# Fitting a nanobody to a Zunongwangia TOBE domain-containing protein

The surface covered by this nanobody was a patch of strands and neighbouring loops, with hydrophobic side chains set among polar and charged ones. It belonged to a TOBE domain-containing protein from an unclassified Zunongwangia. All structures and outcomes here were computed, and none was tested experimentally.

Target sequence: MNTLKGEISAIHSSGSLSMLSILVKGLQLKVIVVETPETASYLRTGKEINLLFKETEVILACGPFSAISIENRIPGTIIKILQGELLSEIKISTLQGEITAVIANTAIEELQLSKNTEVIVMVKSNEIMLSE

Starting nanobody: DVQLQASGGGSVQAGGSLRLSCVASQNISINDDMGWYRQVPGSQRERVALIQAEYTDYAGSVEGRFTISRDNAKNSIYLQMNNLKPEDSAVYYCRAFLGQFYWGQGTQVTVSS

Co-folded model of the target and the binder:
Amino acid sequence: MNTLKGEISAIHSSGSLSMLSILVKGLQLKVIVVETPETASYLRTGKEINLLFKETEVILACGPFSAISIENRIPGTIIKILQGELLSEIKISTLQGEITAVIANTAIEELQLSKNTEVIVMVKSNEIMLSE
Amino acid sequence: DVQLQASGGGSVQAGGSLRLSCVASQNISINDDMGWYRQVPGSQRERVALIQAEYTDYAGSVEGRFTISRDNAKNSIYLQMNNLKPEDSAVYYCRAFLGQFYWGQGTQVTVSS
Repeated sequence: MNTLKGEISAIHSSGSLSMLSILVKGLQLKVIVVETPETASYLRTGKEINLLFKETEVILACGPFSAISIENRIPGTIIKILQGELLSEIKISTLQGEITAVIANTAIEELQLSKNTEVIVMVKSNEIMLSE
Repeated sequence: DVQLQASGGGSVQAGGSLRLSCVASQNISINDDMGWYRQVPGSQRERVALIQAEYTDYAGSVEGRFTISRDNAKNSIYLQMNNLKPEDSAVYYCRAFLGQFYWGQGTQVTVSS
């Protein structure tokens, strides 16, 4: 489980959903929750909050791409690859903290990922959980 | 397409100082992740310093000697390099992250013993 610490900077609610903007060391991340300020007291601007997301929900990109629908994009450098049989654990250093990704070995080979590769950490806004 | 122009490289004796500059062709905001990297022939490109808003990060080998800074009015970032060592010799590249990576052309730094 990856954990980043941030502060809620904006809340936009519609129906039972809220889109949060969370500031993590200068970077705005987007999180969608099925809660509103009326139903959850922690949903307030200025609230310090932990962002949690699974290593298996991290997408890595490198090189140019045309367009992609993932809003959360964190630049980082691969510092370690722990090779498994089908999946590998990749440690990525970012300004926001160390992030771990679990990536299929075939994708690592296709993208030519190695130590010191510059990557973009991507995670969907609905795959991020919040913890007080 | 973002273009980055790096300058300020040169030759200096060990213990000397240099200041690198990087100018972006587009407006950069305080929240954009900017940085300096370096590469010695035959080695991988190495991260040197990053800046995003007031947050900075340095490679351990340069911490205390190098300072990254930003001037948004001039669309620029800088790397002040003090107490230079021969192992700091490399081609230095600036990089912008604006949803994707954009790399400048390098500027050579050569430190003689």

Residues are numbered sequentially along each chain, without an antibody numbering scheme. Each round began from the best design so far and was judged against it.

## The binder loops facing target P75 and L95

In round 1, with N31T and F97W, the binder's predicted association with the target deteriorated sharply. Binder N31 in CDR1 had only grazed target G26, while F97 in CDR3 had rested against target R73, P75 and I120. The variant could not be placed reliably on the target. Tryptophan may have been too bulky for that site, but the two substitutions were not separated.

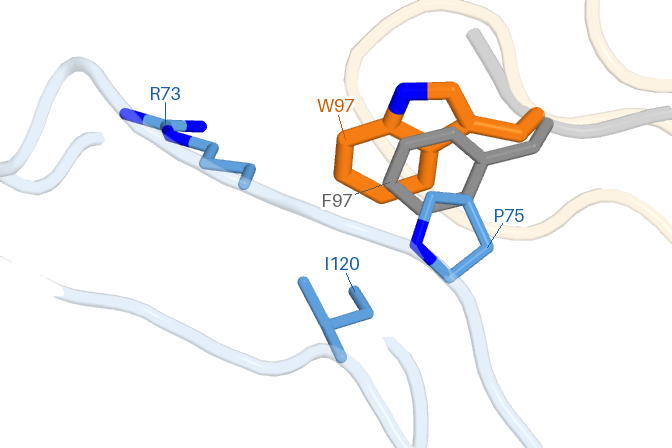
Binder F97W beside target R73, P75 and I120, with the old side chain in gray, the new one in orange and target residues in blue. Dashes in these pictures mark polar contacts in a single prediction; only those that persist from model to model count as bonds in the text.

The D33E variant of round 2, built from the starting design, was predicted to be the stronger binder and was kept. In CDR1, aspartate had lain against target P75. Glutamate, with the same charge and an extra methylene, reached target L95 as well, and binder N31 settled against target G26. The longer reach plausibly improved the fit.

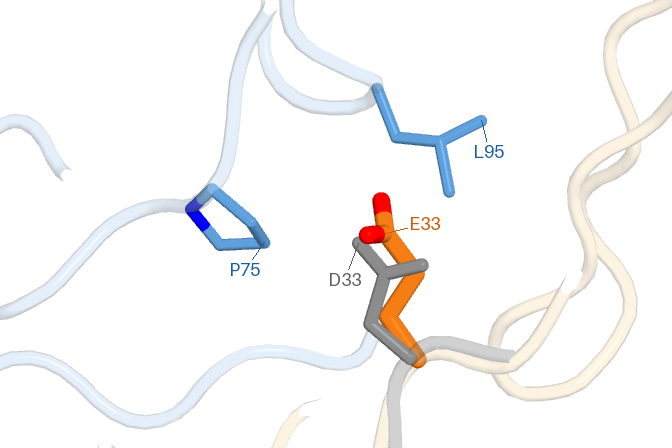
Binder D33E with target P75 and L95.

Round 3 modelled D57L in CDR2, which appeared to enhance binding and was carried forward. Aspartate had brushed target L95, and leucine lightly touched both T94 and L95. Binder R47 gained a hydrogen bond to the backbone of target S93, although binder E33 lost its packing against target L95. Removing a charge from beside a hydrophobic side chain may have mattered more than the modest direct contact.

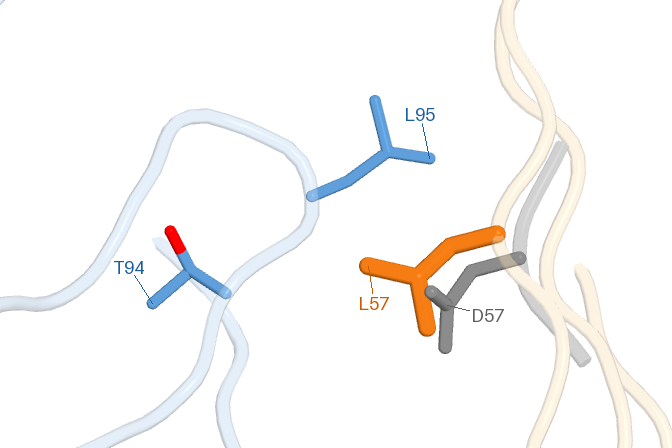
Binder D57L with target T94 and L95.

## CDR3 beside target R73 and I120

For round 4's variant, F97Y with F101N, the interface was predicted to bind far worse. Both binder phenylalanines had covered target P75 and I120, with F97 also meeting target R73, and F101 target E118 and V119. No dependable binding arrangement emerged for the variant. Adding a hydroxyl to one ring and replacing the other with a small amide probably spoiled a hydrophobic cluster, though neither change could be blamed individually.

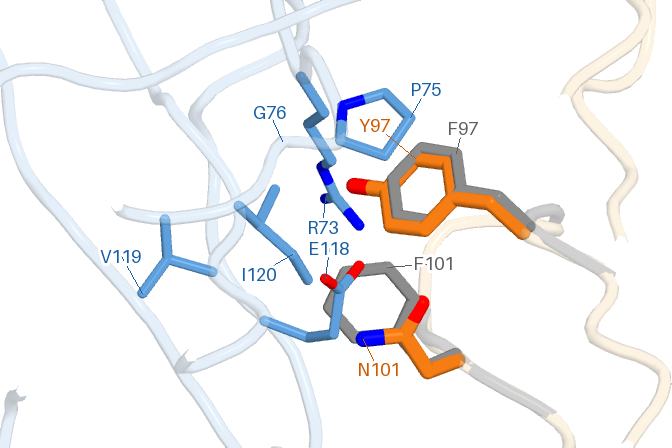
Binder F97Y and F101N, overlaid on the earlier design's pose, with target R73, P75, G76, E118, V119 and I120.

With G99I in place in round 5, the binder was predicted to underperform the best design so far. The glycine backbone had hydrogen-bonded to target R73. Isoleucine lost that bond and only skimmed target F65, R73 and I120. Glycine permits backbone shapes that branched residues resist, so the loop may have needed that freedom.

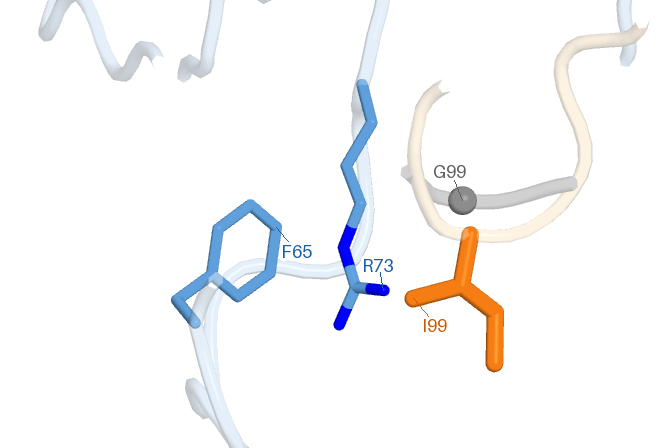
Binder G99I with target F65 and R73.

## CDR1 and its neighbours around target G26 and P75

In round 6, with D32E and E33Q, the modelled association improved, and both substitutions joined D57L in the best design so far. Binder position 32 had no consistent target contact before or after. Q33 only brushed target P75 and L95, whereas E33 had packed against P75, but binder N31 gained a hydrogen bond to the backbone of target G26. The pair may have helped by repositioning CDR1, with each one's share unknown.

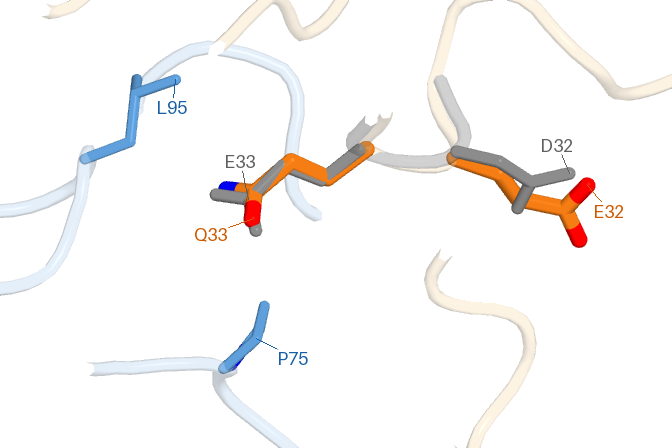
Binder E33Q and D32E with target P75 and L95.

Round 7's variant, carrying Q33R and L57F, was predicted to be a much weaker binder. Arginine packed against target P75, but phenylalanine scarcely met target L95, against which binder L57 had by then settled. Binder Q52 gained packing on that same leucine. However, binder N31 lost its hydrogen bond to target G26, and framework Q44 lost its bonds to target S114 and the K115 backbone. The larger side chains may have shifted the whole nanobody.

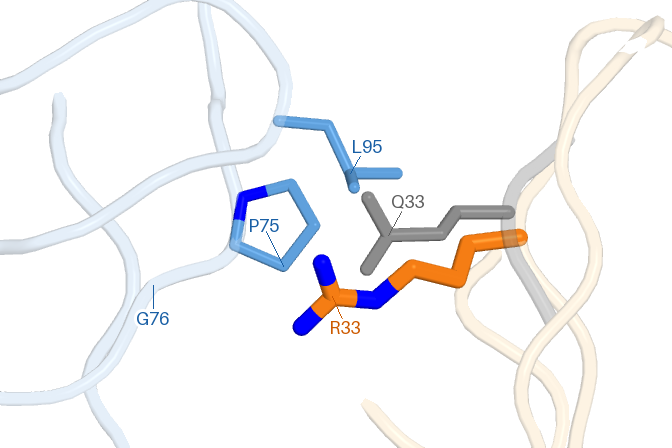
Binder Q33R with target P75, G76 and L95.

Round 8 modelled N31Y with Q33F, and the pair appeared to impair binding severely. Compared with glutamine's light touch, F33 packed broadly against target L27, P75, L95 and Q96. Binder R47 and Q52 also gained hydrogen bonds, to target T77 and the G26 backbone respectively. Yet Y31 merely grazed target G26, losing asparagine's bond, while binder Q52 lost packing on target L27, and binder Q44 lost its hold on target K115 and N116. Extra hydrophobic packing apparently could not offset the disruption elsewhere.

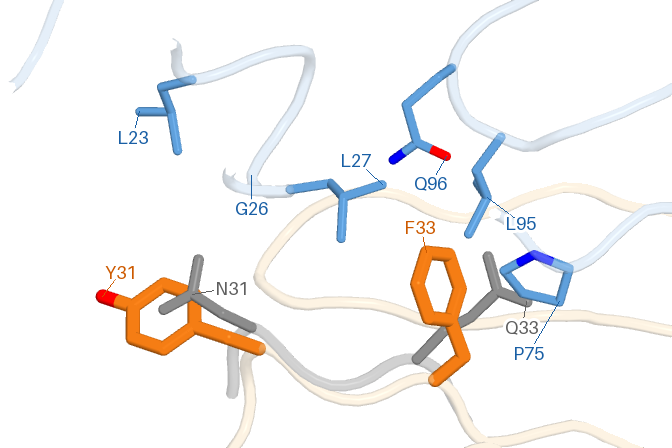
Binder Q33F and N31Y with target L23, G26, L27, P75, L95 and Q96.

For the N31S and F97L variant of round 9, predicted binding was worse. The shorter serine did not keep the hydrogen bond to target G26, and leucine retained target P75 and I120 but gave up R73. Binder Q44 also lost its bond to target S114, and binder Y55 its packing on target L95. Either substitution could have caused the decline.

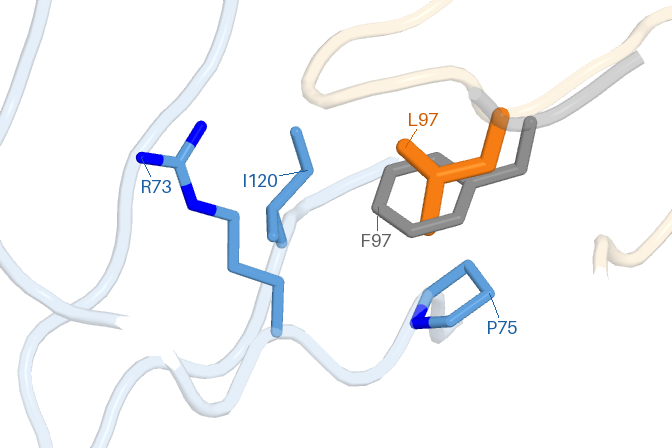
Binder F97L with target R73, P75 and I120.

## CDR3 and the target strand carrying E118

With L98V in round 10, the binder matched the best design so far in the predictions, and the substitution was not kept. Neither side chain made steady contact with the target, which fit the neutral outcome. Binder Q44 lost its bond to target S114 and its packing on N116, suggesting that losses at this edge were not always costly.

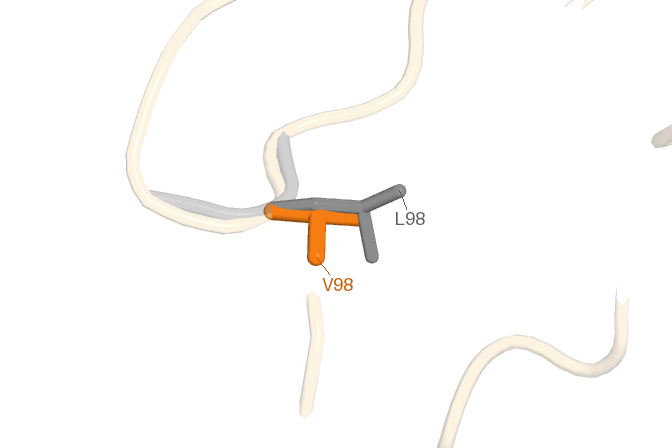
Binder L98V, with no target residue near enough to be drawn.

In round 11, with R95I and F101E, the computed association deteriorated greatly. Binder R95 had formed a salt bridge with target E118, and binder F101 had lain across target P75, E118, V119 and I120. The variant had no trustworthy placement. Together, the substitutions removed a positive partner for target E118 and exchanged a nearby ring for a negative charge, so repulsion and lost packing were both plausible causes.

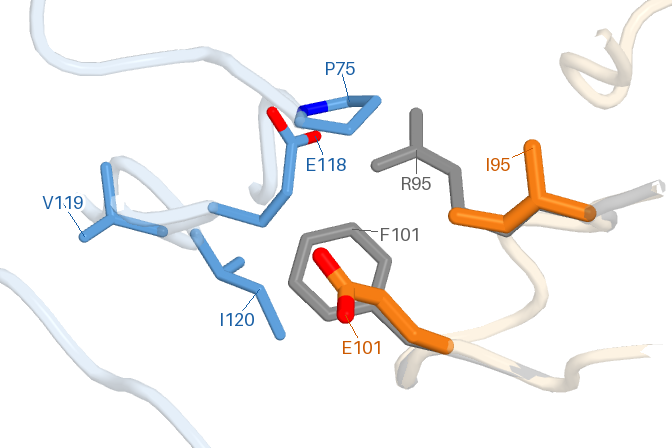
Binder F101E and R95I, overlaid on the earlier design's pose, with target P75, E118, V119 and I120.

## The target loops around K25, F65 and L95

The Y55F variant of round 12 was predicted to be neither stronger nor weaker, so tyrosine stayed. This CDR2 residue had packed against target K25 and L95, and phenylalanine retained the K25 contact. The hydroxyl therefore seemed to contribute little.

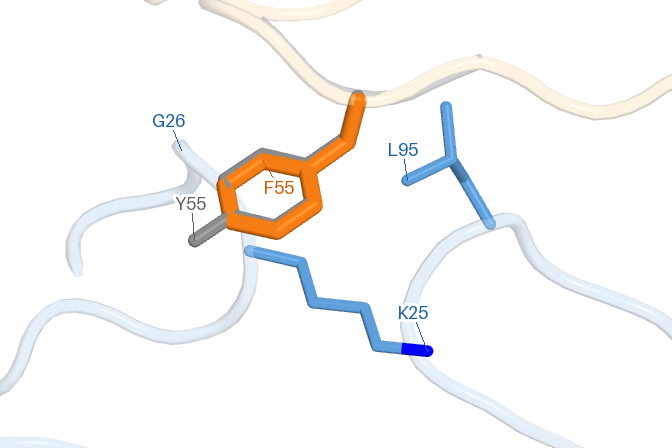
Binder Y55F with target K25, G26 and L95.

Round 13 modelled Q100V in CDR3, which appeared to leave binding essentially unaffected and was not adopted. Glutamine had both leaned on target F65 and hydrogen-bonded to its backbone, while valine kept only the packing. Perhaps the bond offered little advantage over bonding to water, or valine's hydrophobic surface compensated.

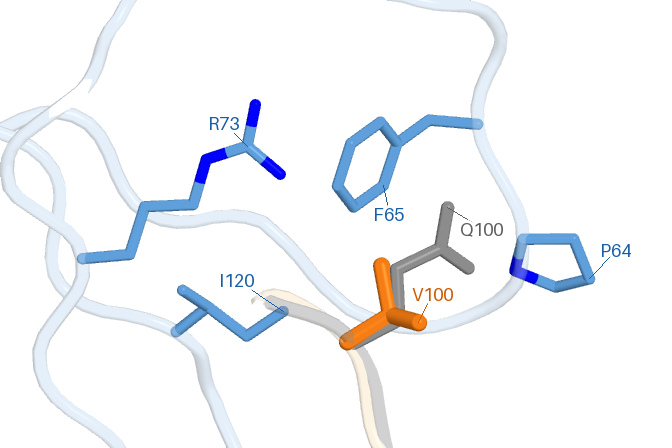
Binder Q100V with target P64, F65, R73 and I120.

For the Q52T variant of round 14, the interface was predicted to bind far worse. This CDR2 glutamine had nestled against target G26 and L27 and hydrogen-bonded to target Q96. Threonine, probably too short to span that distance, only grazed target L95. Binder Q33 gained packing on that leucine, but binder N31 lost its bond to target G26, and binder Q44 its contacts with target K115 and N116. Here a large loss could be traced to a single substitution.

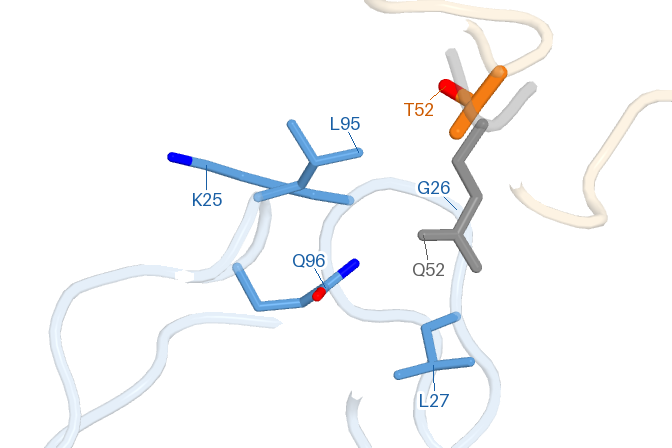
Binder Q52T with target K25, G26, L27, L95 and Q96.

With L57E and Q100Y in round 15, the binder was predicted to fall short of the best design so far. Glutamate traded leucine's packing on target L95 for faint contacts with target S93, T94 and L95. Tyrosine lay against target P64 and F65 and bonded to the backbone of G63 instead of F65. Binder Q44 lost its bonds to target S114 and K115, and binder W103 its packing on target E118. Returning an acid to position 57 was a reasonable suspect given round 3, but its effect was not isolated.

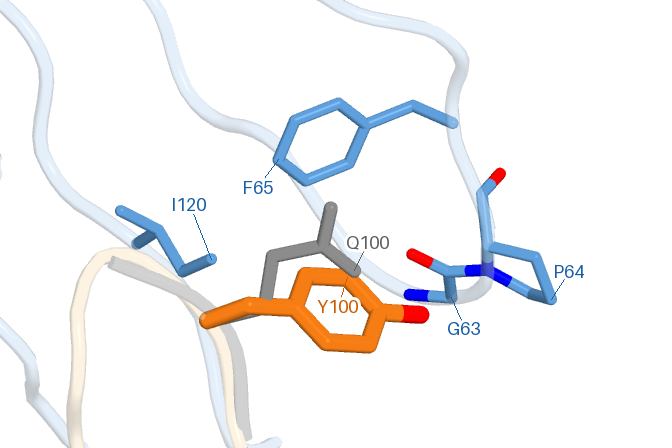
Binder Q100Y with target G63, P64, F65 and I120.

## The whole interface

The best design overall came from round 6 and carried D32E, D33Q and D57L relative to the start. It was predicted to bind far better than the starting nanobody, with a confidently modelled interface.

Final sequence: DVQLQASGGGSVQAGGSLRLSCVASQNISINEQMGWYRQVPGSQRERVALIQAEYTLYAGSVEGRFTISRDNAKNSIYLQMNNLKPEDSAVYYCRAFLGQFYWGQGTQVTVSS

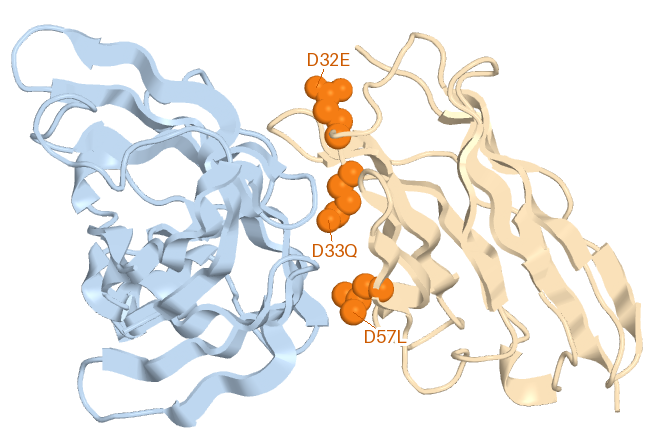
The final complex, with the target in pale blue, the binder in pale orange and side chains that differ from the start as orange spheres.

In CDR3, the predictions favored phenylalanines at 97 and 101 over target P75 and I120, arginine at 95 opposite target E118, and glycine at 99 beside target R73. Of these, only the glycine was tested alone. In CDR2, they favored glutamine at 52 reaching target G26, L27 and Q96, and leucine at 57 beside target L95. The preferred CDR1 combined E32 and Q33 with an N31 that bonded to the target backbone. Framework Y37, Q44, R47 and W103 also contacted the target but were never varied, while binder positions 55, 98 and 100 each tolerated a hydrophobic replacement.

The predictions argued against shortening binder Q52, putting isoleucine at 99 or leaving an acid at 57. They also disfavored the paired changes that disturbed the CDR3 phenylalanines or placed a bulky residue at 33, even where that residue gained packing of its own.